# Side-chain swaps in an antibody against ribosomal protein uL14

The target is uL14, a protein of the large ribosomal subunit of Saccharolobus solfataricus. The site lies mostly near its C-terminus, where helices and loops present a mix of nonpolar side chains, charged groups and exposed backbone.

Target sequence: MSEKIQVLGSRKGLTPALQHYSVVNVADNSGGKEAMIIGVYGYRGVLRRVPFANIADMVMVSIKKGTPEVRKQKFRAVIVRQRMPYRRPDGTWISFEDNAVVIINPDGTPKGTEVRGPIAREAAERWPKIASLATLVV

Starting antibody Fv: VH: QVQLVQSGAEVKKPGASVKVSCKASGYTFDYNFMHWVRQAPGQGLEWMGRILPKLGVPKYAPRLQDRVTMTRDTSTSTVYMELSSLRSEDTAVYYCARLNPESPDAYWGQGTTVTVSS VL: DVVMTQSPLSLPVTLGQPASISCKSSQSLELRDGTSSLHWFQQRPGQSPRRLIYKASERDSGVPDRFSGSGSGTDFTLKISRVEAEDVGVYYCMQQFSTRPTFGQGTRLEIK

Predicted structure:
């Protein structure tokens, strides 16, 4: 079964998706395979001061698996898939089979040339240059 | 019932431009890509590019990227493909197609014949 | 770009007999979930293409069950269990694994 998209029905409450040290897949062909989230851009600690990242957010990652050229290096990335369900304005709940990011350069352009698997529409809306590399938007 | 209805046949001289329309009915623009594919007489299918009509984000085949522009008009549910600096080898039938790679959602327009002759 | 190679390019078949078309890709089309982003199209004379198979083996809506697809990775096959007169046309494979889809060169199916 390809990258399955689940609609979980109506679900209330805000659910944090990804945090520091979450390990995610790299969805592009930048050379990375797995990455760990080590920072969240634009995060503002409110009550708990725990940085959270959700679909379409920009994060800082450290590449844990990949080619020697990228491994152990830090990059900016955009979250394009998340397992933790989230609710869309039309009331549906969306969940992806994995957590995934697309690596970007400091100027906001993708480092790779291809994005594999689906990306969330929220990421496509915020990041048009990532949308231009997608094969499926859900 | 998705239907893709394309504009009519065109005859053009070398160096001109052509703009082919593809009107979608039976749905409002969503997050499915609209592809453009052409077929020269007696030849196979050539992918030209695609656009995400909801967002207006295109991607073009490298061979054509200097000459092709894809746009859309959300108010009329219409996508457009414009090919400039036409050559005789651009003579082909041009198709728009909605091709979801993950579901039984695939539709083609009827085709638009573009003839480039001096 | 991913190169798609079909064989045979011409396939004369006796009515009622099976037909088989091969498509090979220059790289794996396998997605993380194990499925392959490979599709099959039919183009009858004078008509627009029609998708028959998506994801290598899934029949599209309204496609007769005599059409089946198989294969994974780089090697794929479209089979017609019993060829009918309406099956005359050109068959194309296409990959949507990369952001730049590509087609095979086509296989012309004819009745002997």
């Amino acid at each position: 079964m390809s990258e399955k998209i689940q609609v979980l029905g109506s679900r209330k409450g805000l659910t944090p998706a990804l945090q520091h040290y979450s390990v995610v897949n790299v969805a592009d062909n930048s050379g990375g395979k797995e990455a760990m989230i080590i920072g969240v851009y634009g995060y503002r600690g409110v009550l708990r001061r725990v940085p959270f990242a959700n679909i379409a957010d920009m994060v800082m990652v450290s590449i844990k698996k990949g080619t020697p050229e990228v491994r152990k290096q830090k990059f900016r990335a955009v979250i394009v898939r998340q397992r933790m369900p989230y609710r869309r304005p039309d009331g549906t709940w969306i969940s992806f089979e994995d957590n995934a990011v697309v690596i970007i350069n400091p100027d906001g352009t993708p480092k790779g040339t291809e994005v594999r698997g689906p990306i969330a529409r929220e990421a496509a809306e915020r990041w048009p240059k990532i949308a231009s590399l997608a094969t499926l938007v859900v | 019932q998705v239907q893709l209805v394309q504009s009519g046949a065109e005859v053009k001289k070398p160096g001109a431009s052509v703009k082919v329309s593809c009107k979608a009915s039976g749905y409002t623009f969503d997050y499915n890509f609209m592809h453009w594919v052409r077929q020269a007489p007696g030849q196979g299918l050539e992918w030209m590019g695609r656009i995400l009509p909801k967002l207006g984000v295109p991607k073009y085949a490298p061979r054509l990227q200097d000459r092709v522009t894809m746009t859309r008009d959300t108010s009329t549910s219409t996508v457009y493909m414009e090919l400039s600096s036409l050559r005789s080898e651009d003579t082909a039938v041009y198709y728009c197609a909605r091709l979801n790679p993950e579901s039984p959602d695939a539709y083609w327009g009827q085709g638009t014949t573009v003839t480039v002759s001096s | 770009d991913v190169v798609m190679t079909q064989s045979p390019l011409s396939l004369p078949v006796t009515l009622g007999q099976p037909a088989s078309i091969s498509c090979k890709s220059s790289q794996s089309l396998e997605l993380r979930d194990g499925t392959s982003s490979l599709h099959w199209f039919q183009q009858r004379p004078g008509q627009s293409p029609r998708r028959l198979i998506y994801k290598a083996s899934e029949r599209d809506s309204g496609v007769p069950d005599r059409f089946s697809g198989s294969g994974s990775g780089t090697d794929f096959t479209l089979k017609i269990s019993r060829v009918e007169a309406e099956d005359v046309g050109v068959y194309y494979c296409m990959q949507q694994f990369s952001t730049r889809p590509t087609f095979g060169q086509g296989t012309r199916l004819e009745i002997k």

Every structure and outcome here is predicted, and none rests on a binding measurement. Antibody residues are marked HC (heavy chain) or LC (light chain) and numbered sequentially along each chain. Unmarked residues belong to the target. The starting Fv is the current lead until a design beats it.

1. LC T99→M changes a CDR-L3 threonine that rests against E114 and L133 and hydrogen-bonds to E114 through its backbone. Here the swap lowers predicted binding. Methionine keeps both neighbours but loses the bond. Elsewhere, LC R32 trades N25 for a salt bridge with D98, and HC F33 leaves A134, so no single cause stands out.

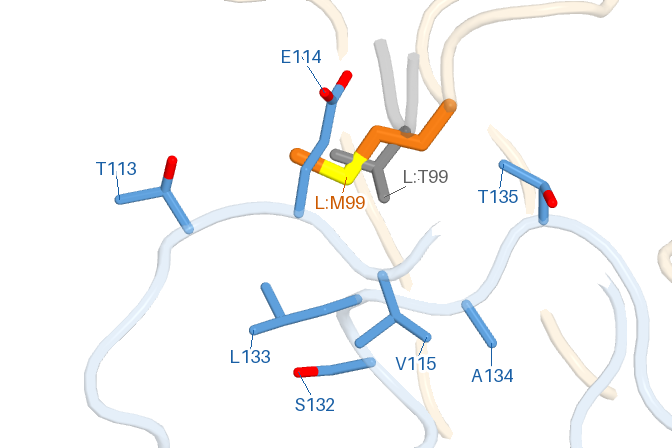
LC T99→M near E114 and L133, with the old side chain gray, the new one orange and target residues blue. Each close-up shows one of several predicted models, with close polar atoms joined by dashes; the text counts only contacts that most of the models share.

2. HC R50→S/LC T99→R pairs another swap at that threonine with removal of a CDR-H2 arginine that bonds to the backbone of S132 and A134. Should the pair be adopted, the target is expected to be held about as tightly. Serine makes no lasting contact, but HC K59 picks up the A134 backbone and LC R99 bonds to that of T113, which may compensate.

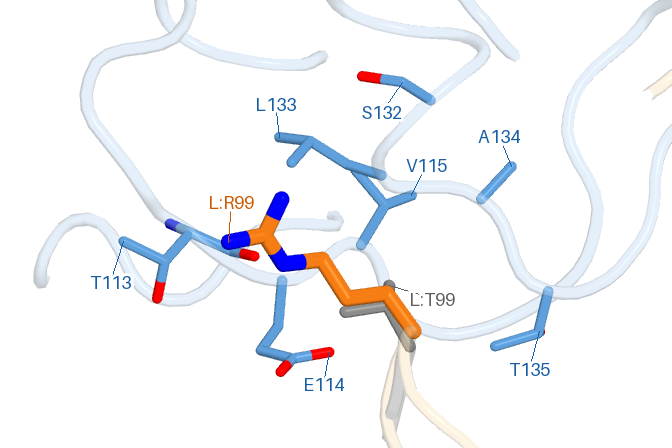
LC T99→R beside T113, E114 and L133.

3. HC P101→M replaces a CDR-H3 proline that sits against L136. Under this swap, predicted affinity goes down. Methionine finds no stable partner, and HC F33 loses its hold on A134, T135 and L136. The rigid proline probably shapes the loop so that both residues can reach this stretch.

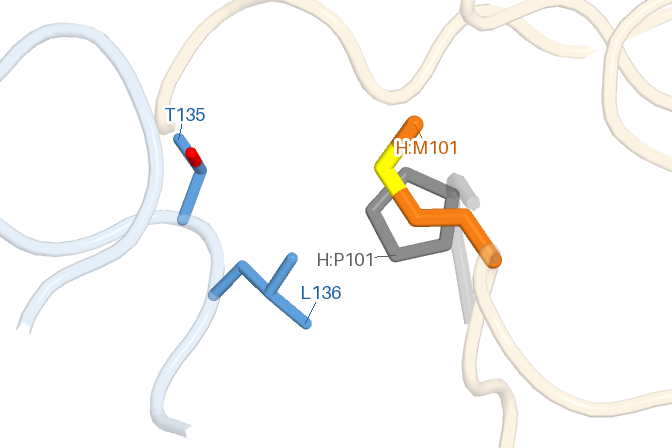
HC P101→M with T135 and L136.

4. HC E102→Y alters the next residue, which also leans on L136. Were the antibody to take it on, the modelled result would be a loss of binding. Tyrosine still meets L136, but HC P101 no longer does, suggesting that the bulky ring displaces the proline.

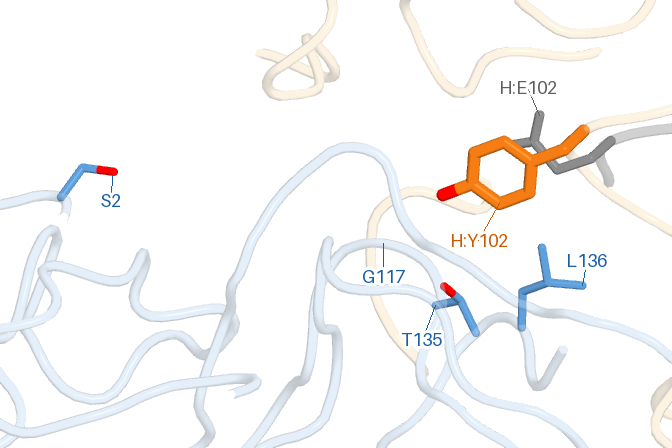
HC E102→Y near G117, T135 and L136.

5. HC R50→I/LC K55→H replaces the arginine bonded to S132 and A134, along with a CDR-L2 lysine that has no regular target contact. This design's predicted affinity is far lower than the current lead's. The antibody cannot be placed reliably on the target, so contacts offer no explanation, and the two effects cannot be separated.

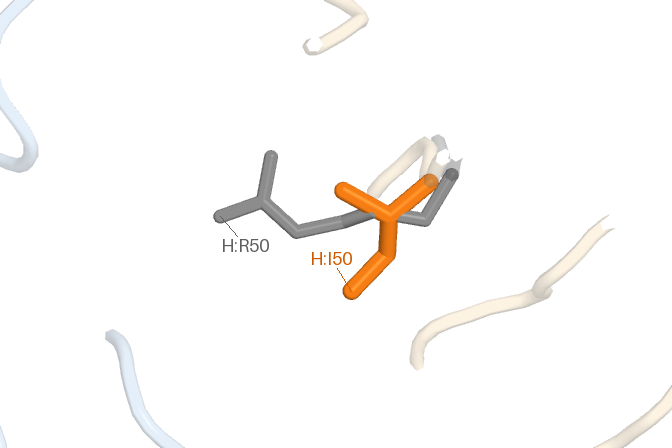
HC R50→I, with the old antibody overlaid on the new pose.

6. HC R50→D changes that backbone-binding arginine alone. Here the swap sharply lowers computed binding, and the pose is again uncertain. Aspartate is short, negative and unable to donate hydrogen bonds to backbone carbonyls, which may explain the drop. The tolerated serine in design 2 is uncharged and comes with a new LC arginine.

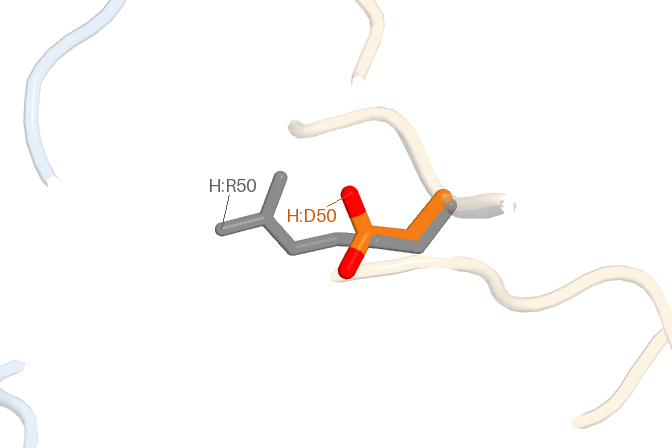
HC R50→D, with the old antibody overlaid on the new pose.

7. HC Y31→W/LC D33→N changes a CDR-H1 tyrosine that lies against R121, E125 and V137 and hydrogen-bonds to E125, plus a CDR-L1 aspartate that grazes M1 and S2. Should both be adopted, the target is predicted to be held more tightly, and this design becomes the current lead. Tryptophan keeps the same neighbours without the bond, asparagine brushes E97, and LC T99 gains a bond to the L133 backbone while losing its packing against E114. A broader ring may cover the patch better, and a neutral amide may suit acidic E97, but neither swap is tested alone.

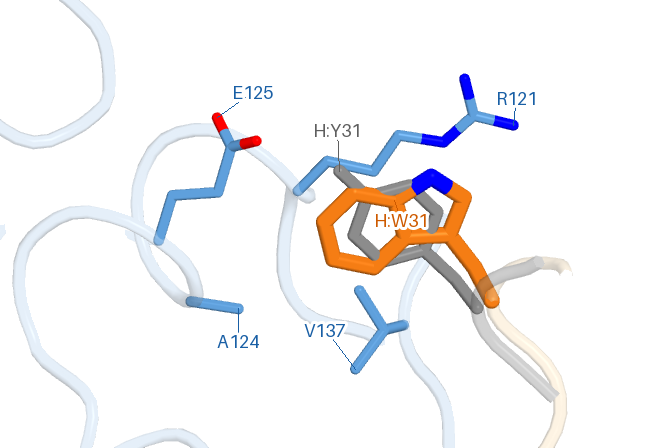
HC Y31→W among R121, A124, E125 and V137.

8. LC R32→N shortens a CDR-L1 arginine that bonds to N25 and the K33 backbone but sits near positively charged R81. Under this swap, modelled affinity holds steady. Asparagine still touches N25, and LC L31 now reaches R116. Relief from charge repulsion may offset the lost bonds.

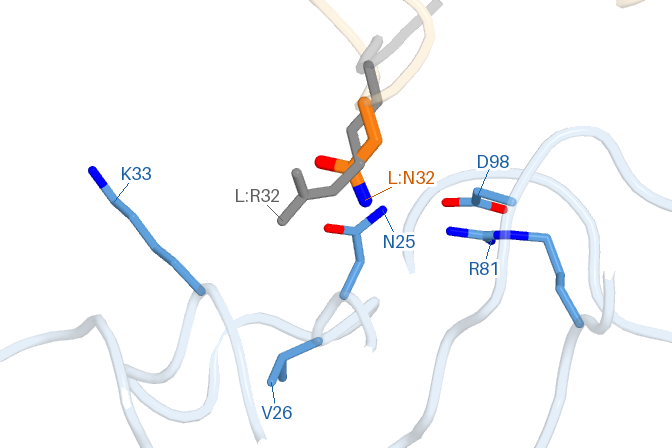
LC R32→N near N25, K33 and R81.

9. HC T28→N changes a CDR-H1 threonine with no consistent target contact. Were the antibody to take it on, the predicted result would be better binding, so it joins the current lead. Asparagine only skims R121. Farther off, LC T99 settles back against E114 and LC R32 is no longer close to R81, so the benefit may be indirect.

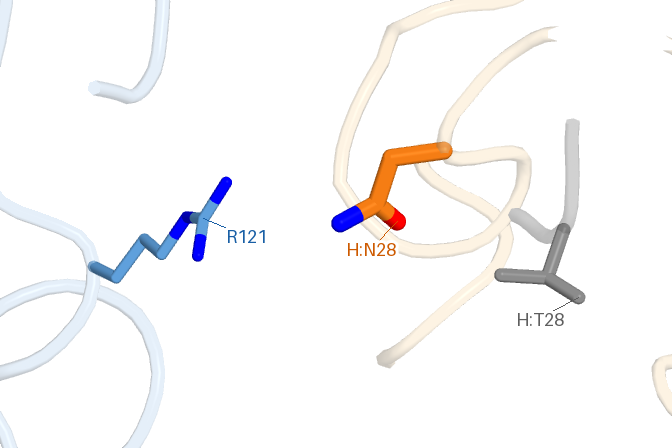
HC T28→N near R121, with the old antibody overlaid on the new pose.

10. HC P58→T replaces a CDR-H2 proline that makes no lasting contact. Computed affinity is slightly higher than the current lead's, and the swap is carried forward. Threonine hardly reaches S132, but neighbouring HC V57 gains contact with P128 and A131. Removing the proline may let the loop settle against this helix.

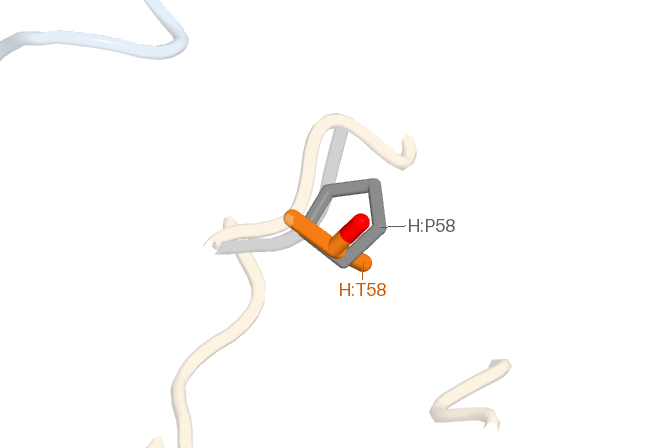
HC P58→T, with no target residue near enough to draw.

11. HC E102→A trims the glutamate that leans on L136. Here the swap keeps predicted binding steady. Alanine only grazes L136, which suggests that the glutamate's charge and reach add little.

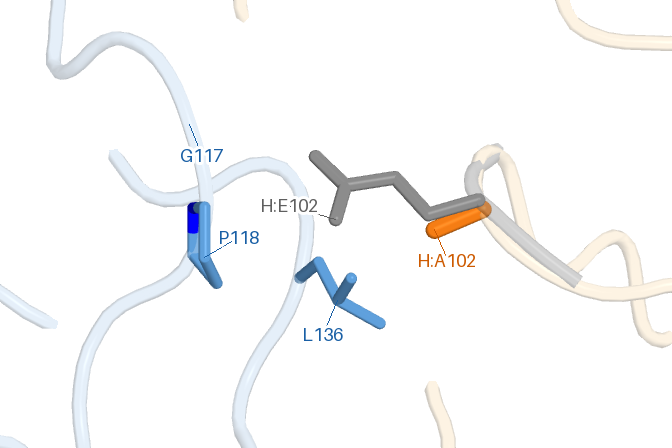
HC E102→A with G117, P118 and L136.

12. HC T58→H puts a ring where threonine lightly touches S132. Should it be adopted, the target is expected to be held about equally tightly. Histidine makes the same faint contact, as might be expected at the rim of an interface.

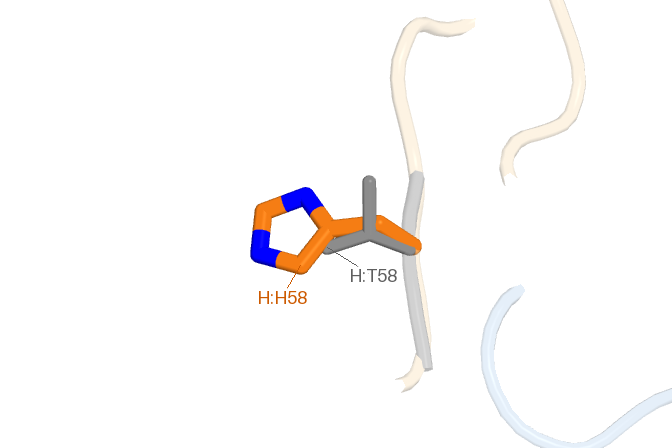
HC T58→H, with no target residue near enough to draw.

13. HC E102→S exchanges the glutamate beside L136 for a small polar residue. Under this swap, computed affinity stays about level. Serine, like alanine, just brushes L136. This position seems to accept shrinking more readily than the bulk of tyrosine.

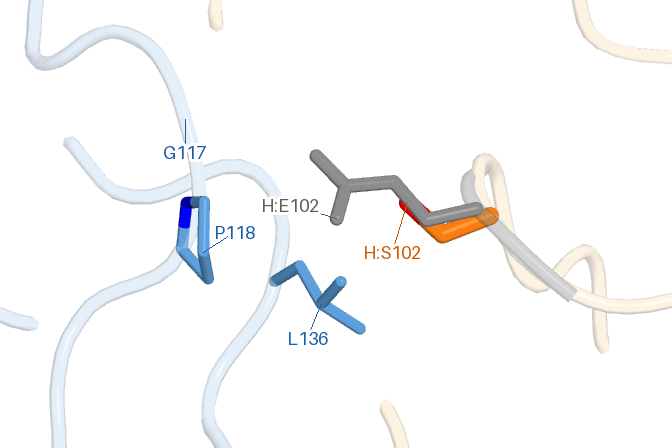
HC E102→S with G117, P118 and L136.

14. HC W31→Y/LC T99→V changes the tryptophan covering R121, E125 and V137, and the threonine bonded to E114 and L133. Were the antibody to take on both, the predicted result would be little change in binding. Tyrosine regains the E125 bond but misses V137, while valine keeps the E114 bond and loses the one to L133. These trades may roughly cancel.

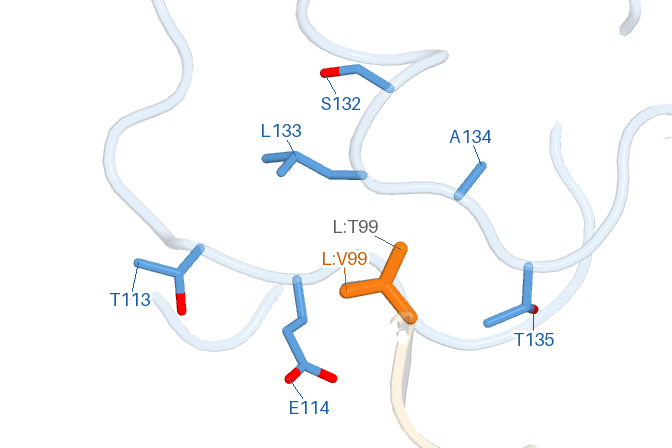
LC T99→V beside E114 and L133.

15. HC W31→F/LC T99→N again replaces the ring over R121, E125 and V137 and the threonine at E114 and L133. Modelled affinity is similar to the current lead's. Phenylalanine gives up V137, which HC L52 picks up. Asparagine adds a bond to the T113 backbone, while LC N33 loses one to E97. Gains plausibly balance losses.

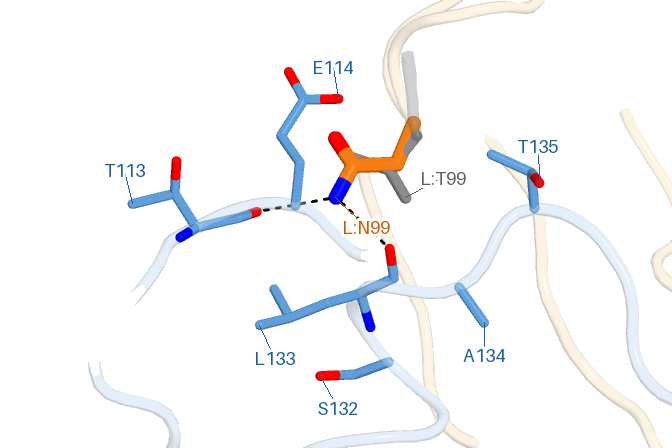
LC T99→N beside T113, E114 and L133.

16. HC V57→W enlarges the CDR-H2 valine nestled against P128, A131 and S132. Here the swap greatly lowers predicted binding. Tryptophan bonds to the P128 backbone but loses A131, HC L55 comes away from A124 and E125, and LC R32 stops resting on N25. The ring is probably too large to fit without disturbing the surrounding interface.

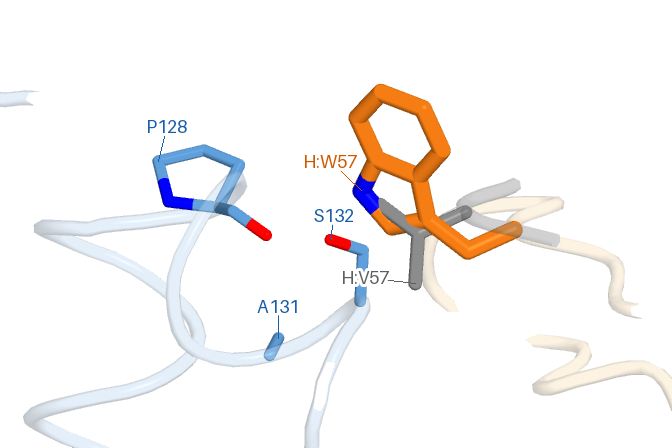
HC V57→W against P128, A131 and S132.

17. LC T99→P replaces the threonine that hydrogen-bonds to E114 and L133. Should it be adopted, the target is predicted to be held about as tightly. Proline touches both residues but bonds to neither, and LC S98 loses its own bond to E114. These bonds therefore look dispensable, so the missing bond alone is unlikely to explain design 1.

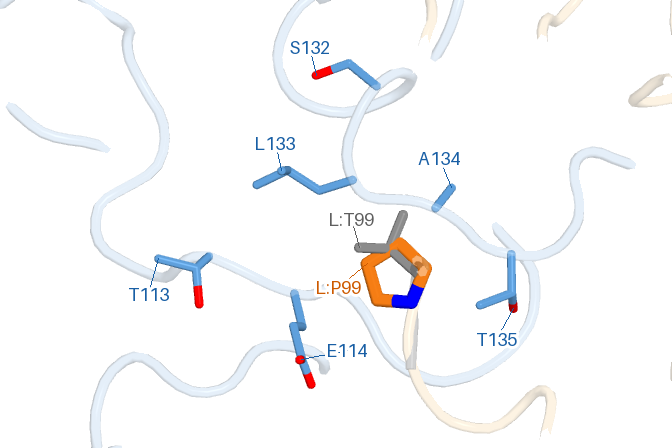
LC T99→P beside E114 and L133.

The best overall is design 10, which carries HC T28→N/HC Y31→W/HC P58→T/LC D33→N. It is predicted to bind far better than the start, with a confidently modelled interface.

Final sequence: VH: QVQLVQSGAEVKKPGASVKVSCKASGYNFDWNFMHWVRQAPGQGLEWMGRILPKLGVTKYAPRLQDRVTMTRDTSTSTVYMELSSLRSEDTAVYYCARLNPESPDAYWGQGTTVTVSS VL: DVVMTQSPLSLPVTLGQPASISCKSSQSLELRNGTSSLHWFQQRPGQSPRRLIYKASERDSGVPDRFSGSGSGTDFTLKISRVEAEDVGVYYCMQQFSTRPTFGQGTRLEIK

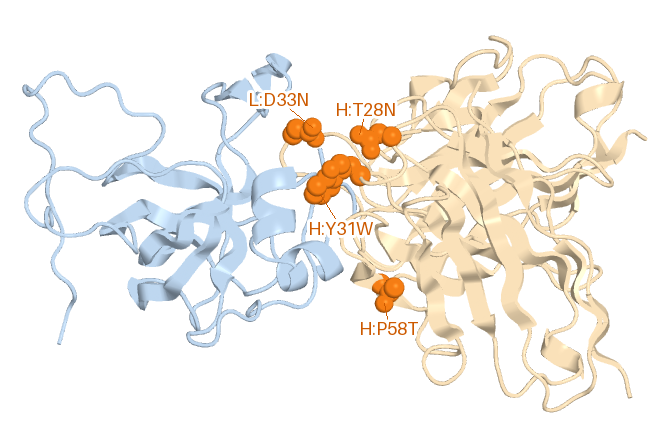
The final complex, with the target pale blue, the antibody pale orange and side chains that differ from the start as orange spheres.

So what does uL14 want from a binder? The predictions favor an aromatic ring at HC 31 over R121 and E125, with tryptophan also reaching V137. They favor a compact nonpolar residue at HC 57 against P128, A131 and S132, and proline at HC 101 against L136. The exposed backbone of S132 and A134 suits a long hydrogen-bond donor such as HC R50. HC F33 on A134 through V137, HC L55 on A124 and E125, and LC F97 on R116 complete the modelled packing, though no swap tests them.

At the rim, the predictions favor asparagine at HC 28 and, slightly, threonine over proline at HC 58, where histidine does about as well. Asparagine at LC 33 is supported only as part of a pair. LC 32 accepts asparagine, HC 102 can be small, and LC 99 tolerates several residues that stay against E114 and L133.

The swaps predicted to weaken binding are tryptophan at HC 57, tyrosine at HC 102, methionine at HC 101 or LC 99, aspartate at HC 50, and the pair HC R50→I/LC K55→H. On this surface, a larger side chain is best judged by whether its neighbours keep their contacts.